Side-chain swaps in a minibinder against an ascorbate-specific EIIA component

The binder covers a surface where a helical stretch rich in leucine and serine runs beside loops bearing phenylalanines and a histidine. This surface belongs to the ascorbate-specific PTS system EIIA component from Bacillota. All structures and binding effects described here are modeled estimates, untested by experiment.

Target sequence: MSNIFTEETIQITDKQLGWKEAIRTCAQPLLNNGSITDRYVESMIEVAEEMGPFFDFGKNVAVPHSRPENGVNKKGVSILKVENQVDLLDLKDHPISIFIVLAAEDNSSHLNILSSLSEILIDDEKVDALKSARTKEEILNIFNN

Starting 70-residue binder: NLEDAIHDSIYATLALIVKKGAKGDLKGMVKVVTSDDSRDKKRKLYLAVAKKAKDPEIRRFLEELAALLQ

In silico complex, binder last:
């Protein structure tokens, strides 16, 4: 896997965000570096509104994504840790502390990123470390180790 | 389209596996679900894992995913 986890795409905020605002904030670094388009950002929100909270991975982690044809120029991952939990779709049974936006050019690249993320997220100790992290460097080290 | 439906089902299956935790065979299921095998080999593996799955929701998701790969 090429190294798609960088400090440039990691954010930590103590702002109280709505769930749409959290997705937009999480995606902003990928928008800024040209990896995705505004269309892609809005399509992730539209998919959630239409299909429900399907990208809630449990353990307070959400992994928003949309189809590559909705506006992915190059693969990327961005991460937003919120100090103030966000209820996905305003649903109290879907509290989120960590948003991870996925962008991939095609289904094969998407699956590779998903595999890497799932292997990390299935590990409760790593998820607990993500929730306890205070710096971008701490978060980066969890994904790169 | 079918390719998109397969990806959506993979995503939902992975989310469910992550949510249930890393107990027992769940790490192995992540590798099966995300493998880079042919559709036919994947379909057979999903069905084999589904037959042994103790969690009925994981079994149902794997069966639905396998049905998409026919």
């Amino acid at each position: 896997m090429s190294n798609i986890f960088t400090e440039e795409t990691i954010q930590i905020t103590d702002k109280q965000l709505g769930w749409k605002e959290a997705i937009r904030t999480c995606a902003q670094p990928l928008l800024n570096n040209g990896s995705i388009t505004d269309r892609y950002v809005e399509s992730m929100i539209e998919v959630a509104e239409e299909m429900g909270p399907f990208f809630d991975f449990g353990k307070n982690v959400a992994v928003p994504h949309s189809r590559p044809e909705n506006g992915v120029n190059k693969k990327g991952v961005s991460i937003l840790k919120v100090e103030n939990q966000v209820d996905l779709l305003d649903l109290k049974d879907h509290p989120i502390s960590i948003f991870i936006v996925l962008a991939a050019e095609d289904n094969s690249s998407h699956l590779n990123i998903l595999s890497s993320l799932s292997e990390i997220l299935i590990d409760d100790e790593k998820v607990d470390a993500l929730k306890s992290a205070r710096t971008k460097e701490e978060i980066l080290n969890i994904f790169n180790n | 389209n079918l390719e998109d439906a397969i990806h959506d089902s993979i995503y939902a299956t992975l989310a469910l596996i992550v949510k249930k935790g890393a107990k027992g065979d769940l790490k192995g299921m992540v590798k099966v679900v995300t493998s880079d095998d042919s559709r036919d080999k994947k379909r057979k593996l999903y069905l084999a894992v589904a037959k042994k799955a103790k969690d009925p929701e994981i079994r149902r998701f794997l069966e639905e995913l396998a049905a998409l790969l026919q």

The binder's first helix lies across the target's loops and helical stretch, and its second runs along the latter. Each variant is built on and compared with the reference, the best design up to that point. Swaps always concern binder residues.

The first change is p.Tyr11Asp/p.Leu14Gln, and the predicted hold on the target is looser. In the first helix, Tyr11 packs against target Phe57, His65, His110 and Leu114 and hydrogen-bonds to the target's Val63 backbone, while Leu14 also meets target Leu114. The variant has no reliable pose, plausibly because two polar groups now face a largely nonpolar patch.

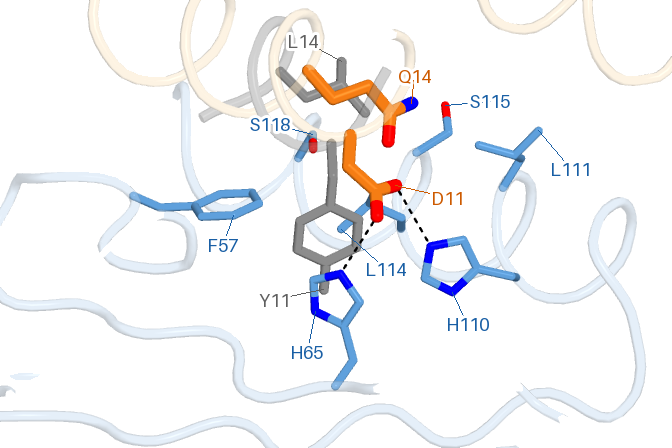
The p.Tyr11Asp/p.Leu14Gln site near target Phe57, His65 and Leu114, with old side chains gray, new ones orange and target residues blue. Dashes in these pictures mark polar contacts in a single prediction; a bond that most other predictions lack is treated as absent in the text.

Model output for p.Asp4Ser/p.Tyr11Ile is improved binding. Ser4 gives up the salt bridge to target Arg67. Ile11 loses the hydrogen bond and target His110, but keeps target Phe57, His65 and Leu114 and adds Phe54. A wholly nonpolar side chain may suit this pocket, although neither swap is tested alone. Both enter the reference.

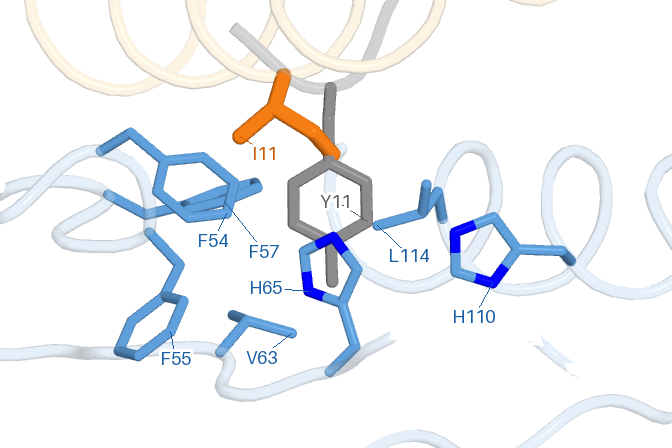
The p.Tyr11Ile swap among target Phe54, Phe57, His65 and Leu114.

The p.Ala15Gly substitution sharply reduces predicted affinity. Ala15, in the first helix, rests its methyl group on target Phe57, which glycine only grazes. Lost packing and a more flexible helix could both contribute.

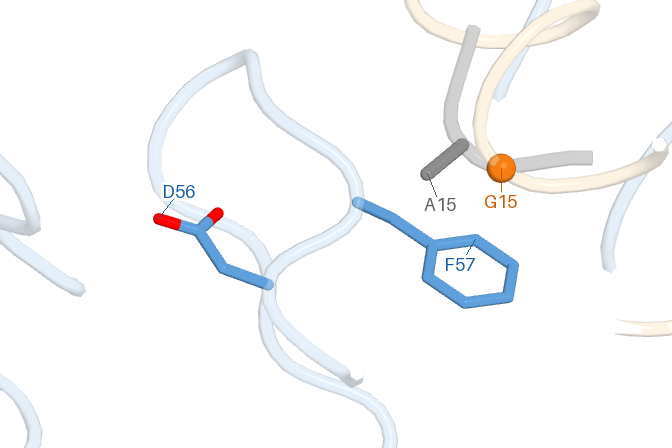
The p.Ala15Gly swap beside target Asp56 and Phe57.

Variant p.Glu3Val/p.Asp36Lys is predicted to be strongly affinity-lowering. Glu3 has no persistent target contact in the reference, whereas Asp36, in a loop, hydrogen-bonds to target Asn107. Lysine cannot accept such a bond, but with two swaps and no dependable pose, the cause stays uncertain.

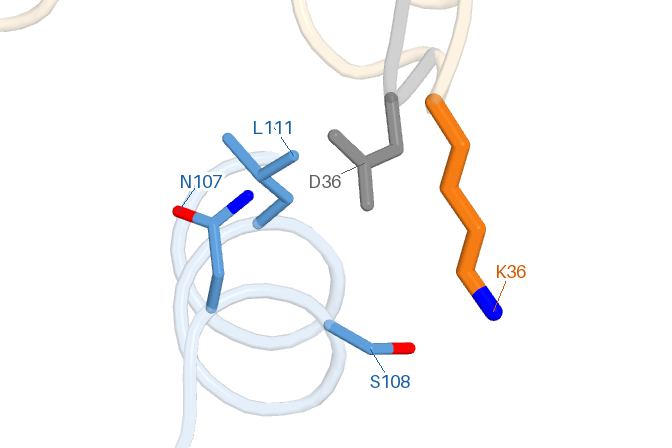
The p.Asp36Lys swap, overlaid on the earlier pose, near target Asn107 and Leu111.

With p.Val30Ala/p.Asp36Glu, the modeled complex seems far more loosely bound, and no clear pose emerges. Val30, in the second helix, packs against target Ser115, Ser118 and Glu119, and alanine offers less surface. Glutamate keeps the charge of Asp36 but may be too long to meet target Asn107 in the same way. Either swap could be responsible.

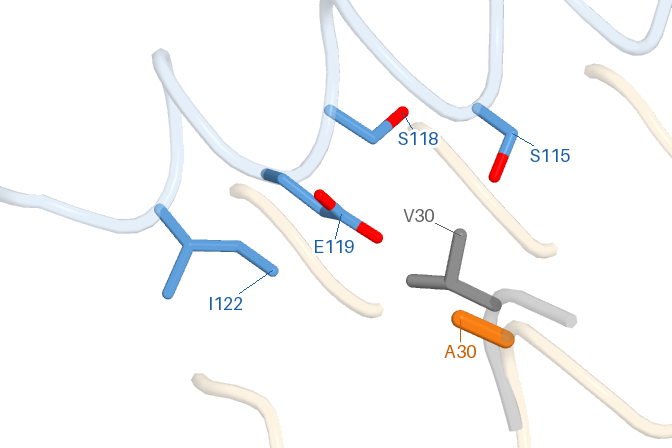
The p.Val30Ala swap facing target Ser115, Ser118 and Glu119.

The predicted outcome of p.Ile11Thr/p.Ala12Gly for target engagement is a large loss. Thr11 retains target Phe54, Phe57 and His65, even hydrogen-bonding to the histidine, but loses Leu114. Position 12 has no lasting contact either way. A smaller, polar residue probably fills the pocket poorly, and glycine may also weaken the helix.

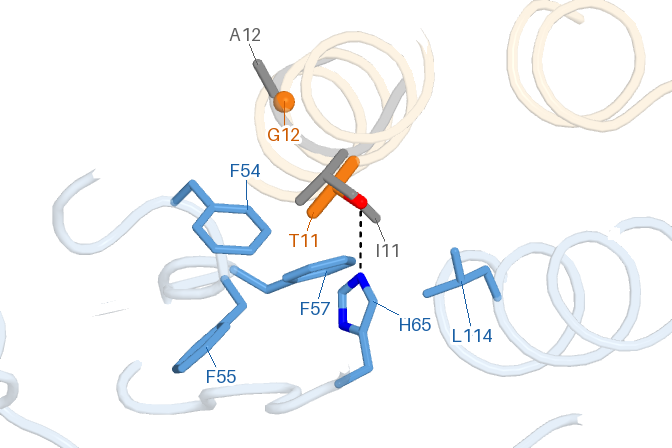
The p.Ile11Thr/p.Ala12Gly site with target Phe54, Phe57, His65 and Leu114.

The next change is p.Thr34Arg, and the predicted hold is much tighter. Thr34, in the second helix, packs only against target Ser115. Arginine hydrogen-bonds to target Asn112 and Ser116 and forms a salt bridge with Glu119, so its reach and charge appear well matched to this polar patch. Elsewhere, binder Asp8 gains target Met51, binder Val18 and Lys23 gain target Ile122, and binder Val30 loses target Ser118. Arg34 is carried forward.

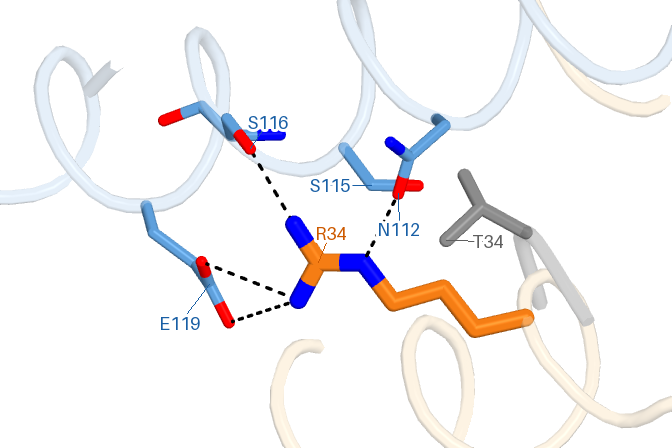
The p.Thr34Arg swap with target Asn112, Ser116 and Glu119, the old binder overlaid on the new pose.

Model output for p.Ile17Val is essentially unaltered binding. Both side chains only brush target Ile122 from the first helix, so the shortening probably costs little. Binder Asp8 also loses target Met51, without evident penalty. The reference keeps Ile17.

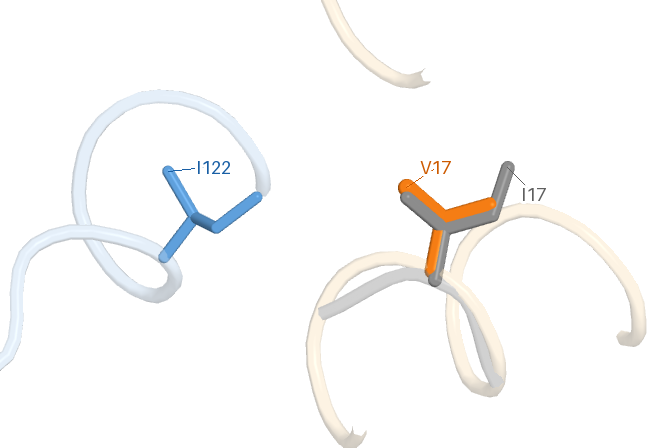
The p.Ile17Val swap near target Ile122.

The p.Val18Tyr/p.Leu26His substitution greatly reduces predicted affinity and leaves the pose unresolved. Val18, in the first helix, sits among target Phe57, Ser118, Leu121 and Ile122. Leu26, in the second, covers target Ser118, Glu119 and Ile122. Rigid, more polar rings may fit poorly where these aliphatic side chains pack.

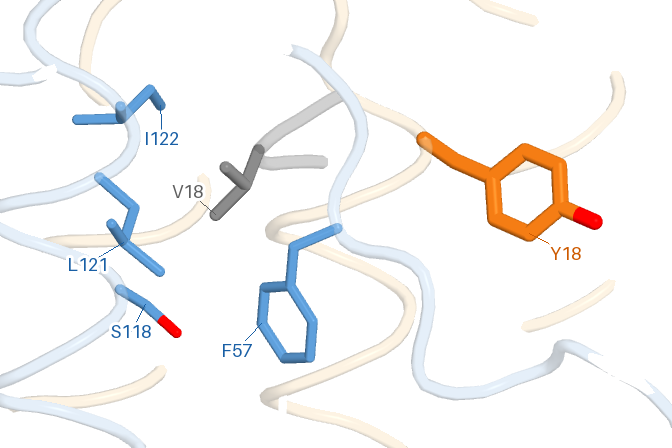
The p.Val18Tyr swap, overlaid on the earlier pose, among target Phe57, Ser118, Leu121 and Ile122.

Variant p.Leu26Pro is annotated by the prediction as strongly affinity-lowering. Proline keeps only target Ile122, losing Ser118 and Glu119. Binder Arg34 picks up target Ser115, but binder Asp8, Ile11 and Val18 lose target Met51, Phe54 and Ile122, respectively. These scattered losses suggest that proline shifts the binder as well as removing leucine's packing.

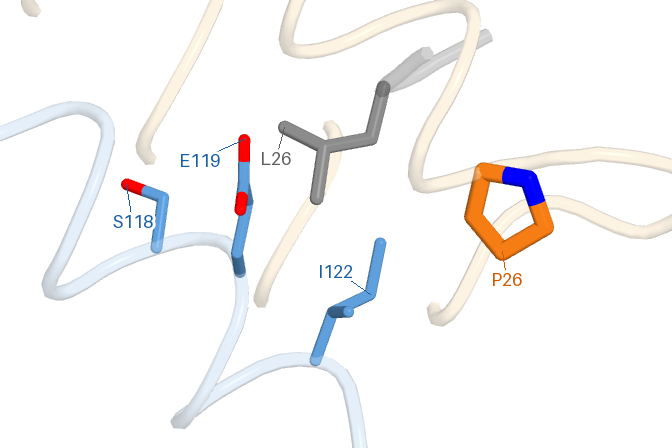
The p.Leu26Pro swap against target Ser118, Glu119 and Ile122.

With p.Ile11Phe/p.Gly24Glu, the modeled complex seems more tightly bound. In this reference, Ile11 contacts target Phe54, His65, His110 and Leu114. Phenylalanine gives up His110 but adds target Phe55, Phe57 and Val63, apparently filling the aromatic pocket more fully without tyrosine's hydroxyl. Binder Asp8 moves from target Met51 to Phe54, binder Val18 gains target Lys59, and binder His7 loses target Asn107. Position 24 stays clear of the target, but glutamate could steady the second helix, so the credit cannot be divided. Both swaps join the reference.

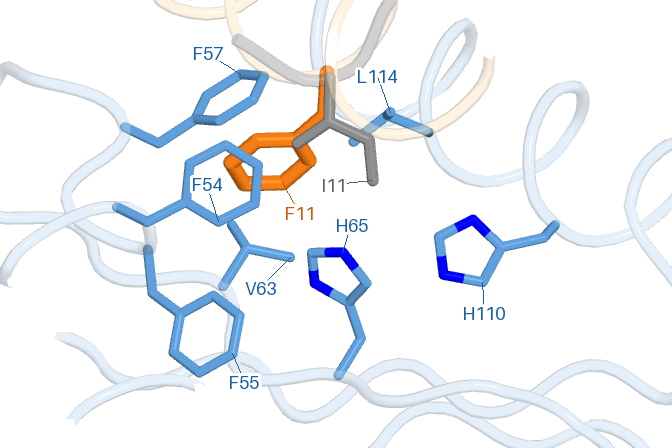
The p.Ile11Phe swap surrounded by target Phe54, Phe55, Phe57, Val63, His65 and Leu114.

The outcome of p.Val18Thr/p.Lys19Asp is a large predicted loss of engagement, with no trustworthy pose. Threonine resembles valine in shape but brings a hydroxyl toward target Phe57, Leu121 and Ile122. Aspartate reverses the charge of Lys19 and lacks the long chain that lies on target Phe57 and Gly58. Either could disrupt this end of the first helix.

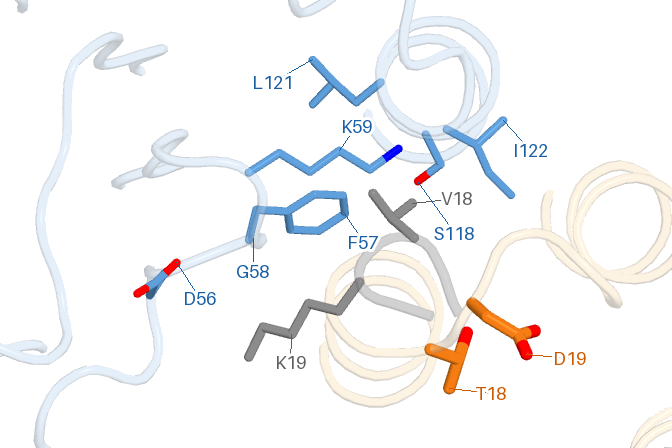
The p.Val18Thr/p.Lys19Asp site, overlaid on the earlier pose, near target Phe57, Gly58, Leu121 and Ile122.

For the change p.Arg59Lys/p.Phe61Lys, the predicted hold is neither appreciably tighter nor looser. Both positions lie in the fourth helix and make no sustained target contact before or after, which likely explains the tolerance. The reference is unchanged.

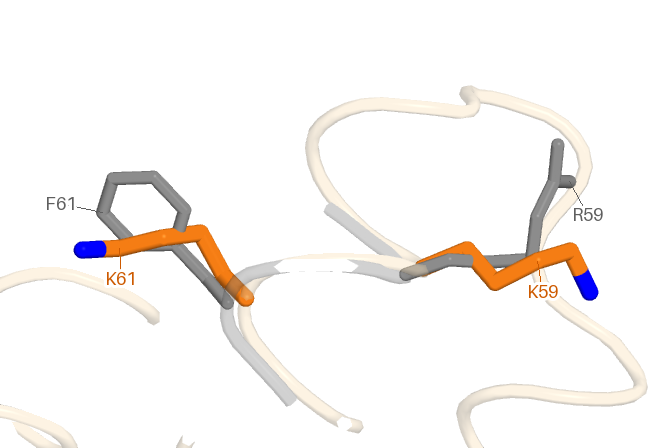
The p.Arg59Lys/p.Phe61Lys site, with no target residue close enough to draw.

Model output for p.Ile17Met is about the same binding. Like isoleucine and valine, methionine merely skims target Ile122. Binder Glu3 and Leu14 gain target Asn107 and Ser118, respectively, and target Glu119 passes from binder Leu26 to Val30, with no evident net benefit. Ile17 stays.

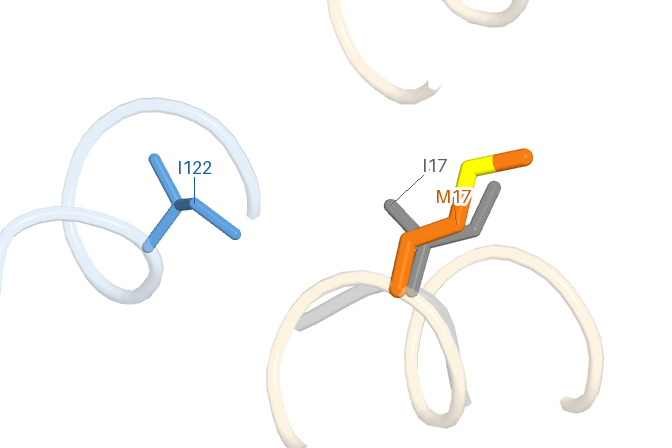
The p.Ile17Met swap near target Ile122.

The p.Ile10Leu/p.Ala12Glu substitution is roughly neutral for predicted affinity. Leucine packs on target Leu111 as isoleucine does, a conservative exchange in the first helix. Glu12 makes fuller contact with target Phe54 than alanine, though a charged side chain may gain little from an aromatic face. Neither swap is retained.

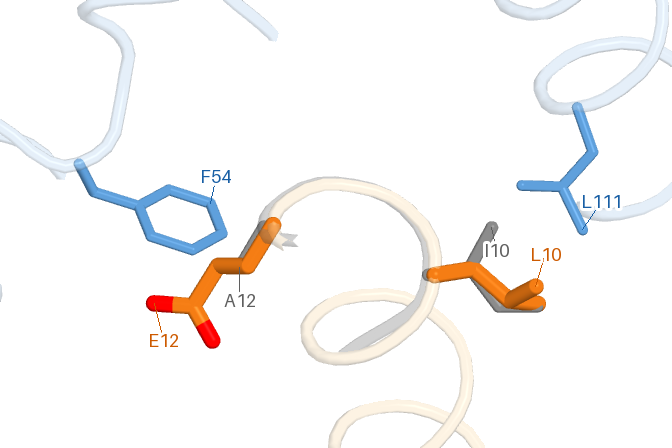
The p.Ile10Leu/p.Ala12Glu site with target Phe54 and Leu111.

Variant p.Val33Asn is predicted to be affinity-preserving. This second-helix position trades packing on target Leu111 for a hydrogen bond to target Ser115, while binder Val30 gains target Glu119. The gains and loss may roughly cancel, and Val33 remains.

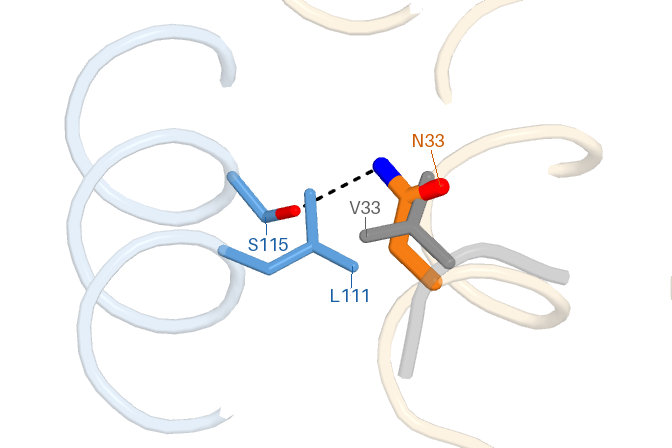
The p.Val33Asn swap beside target Leu111 and Ser115.

With p.Ser4Leu, the modeled complex seems about as tightly bound. Leucine packs against target Arg67, which serine scarcely reaches, and binder Glu3 and His7 gain target Asn107 and His65, respectively. The added contacts do not explain the flat result. Ser4 is kept.

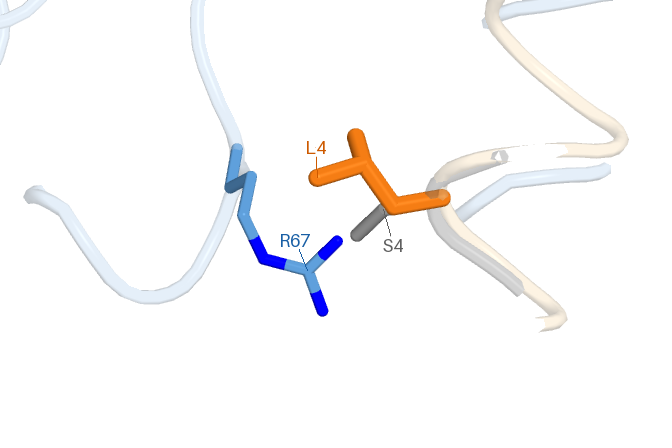
The p.Ser4Leu swap beside target Arg67.

The predicted outcome of p.Lys19Trp/p.Gly21Val is a large loss of engagement, without a settled pose. Tryptophan may be too bulky for the place Lys19 occupies on target Phe57 and Gly58. Gly21, close to target Ile122 in the loop between the first two helices, may need a backbone shape that valine resists. The two effects cannot be separated.

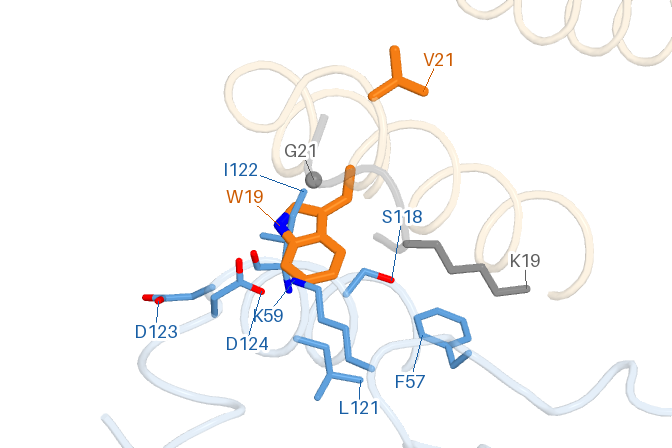
The p.Lys19Trp/p.Gly21Val site, overlaid on the earlier pose, near target Phe57, Lys59 and Ile122.

The best design overall differs from the start by p.Asp4Ser/p.Tyr11Phe/p.Gly24Glu/p.Thr34Arg. It is predicted to bind far better, through a confidently modeled interface.

Final binder: NLESAIHDSIFATLALIVKKGAKEDLKGMVKVVRSDDSRDKKRKLYLAVAKKAKDPEIRRFLEELAALLQ

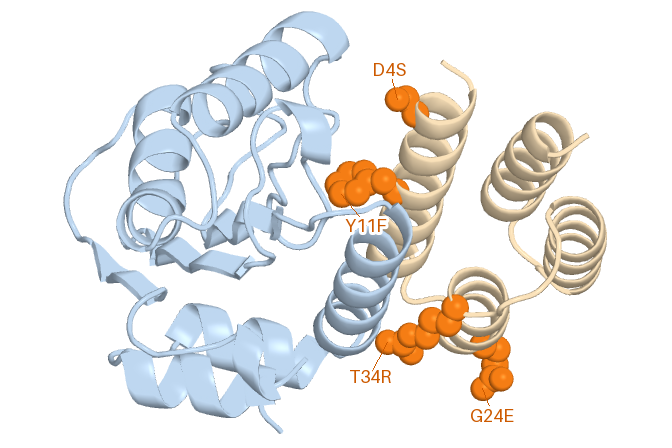
The whole final complex, with the target pale blue, the binder pale orange and side chains that differ from the start as orange spheres.

For this target, the predictions favor a nonpolar core with a charged anchor beside it. Binder position 11 does best with phenylalanine in the pocket formed by target Phe54, Phe55, Phe57, Val63, His65 and Leu114, though every swap there has a partner. Arginine at binder position 34, reaching target Asn112, Ser116 and Glu119, gives the clearest single gain. Single swaps also support alanine at binder position 15, against target Phe57, and leucine at 26, over target Ser118, Glu119 and Ile122. Paired swaps argue more tentatively for keeping binder Leu14, Val18, Lys19, Gly21, Val30 and Asp36.

Binder positions 4, 10, 17, 33, 59 and 61 tolerate the alternatives tried, and extra contacts at the margins bring no clear predicted gain. The predictions disfavor glycine or proline in the contacting helices, small polar residues in the nonpolar core and, less certainly, bulky rings at binder positions 18 and 19.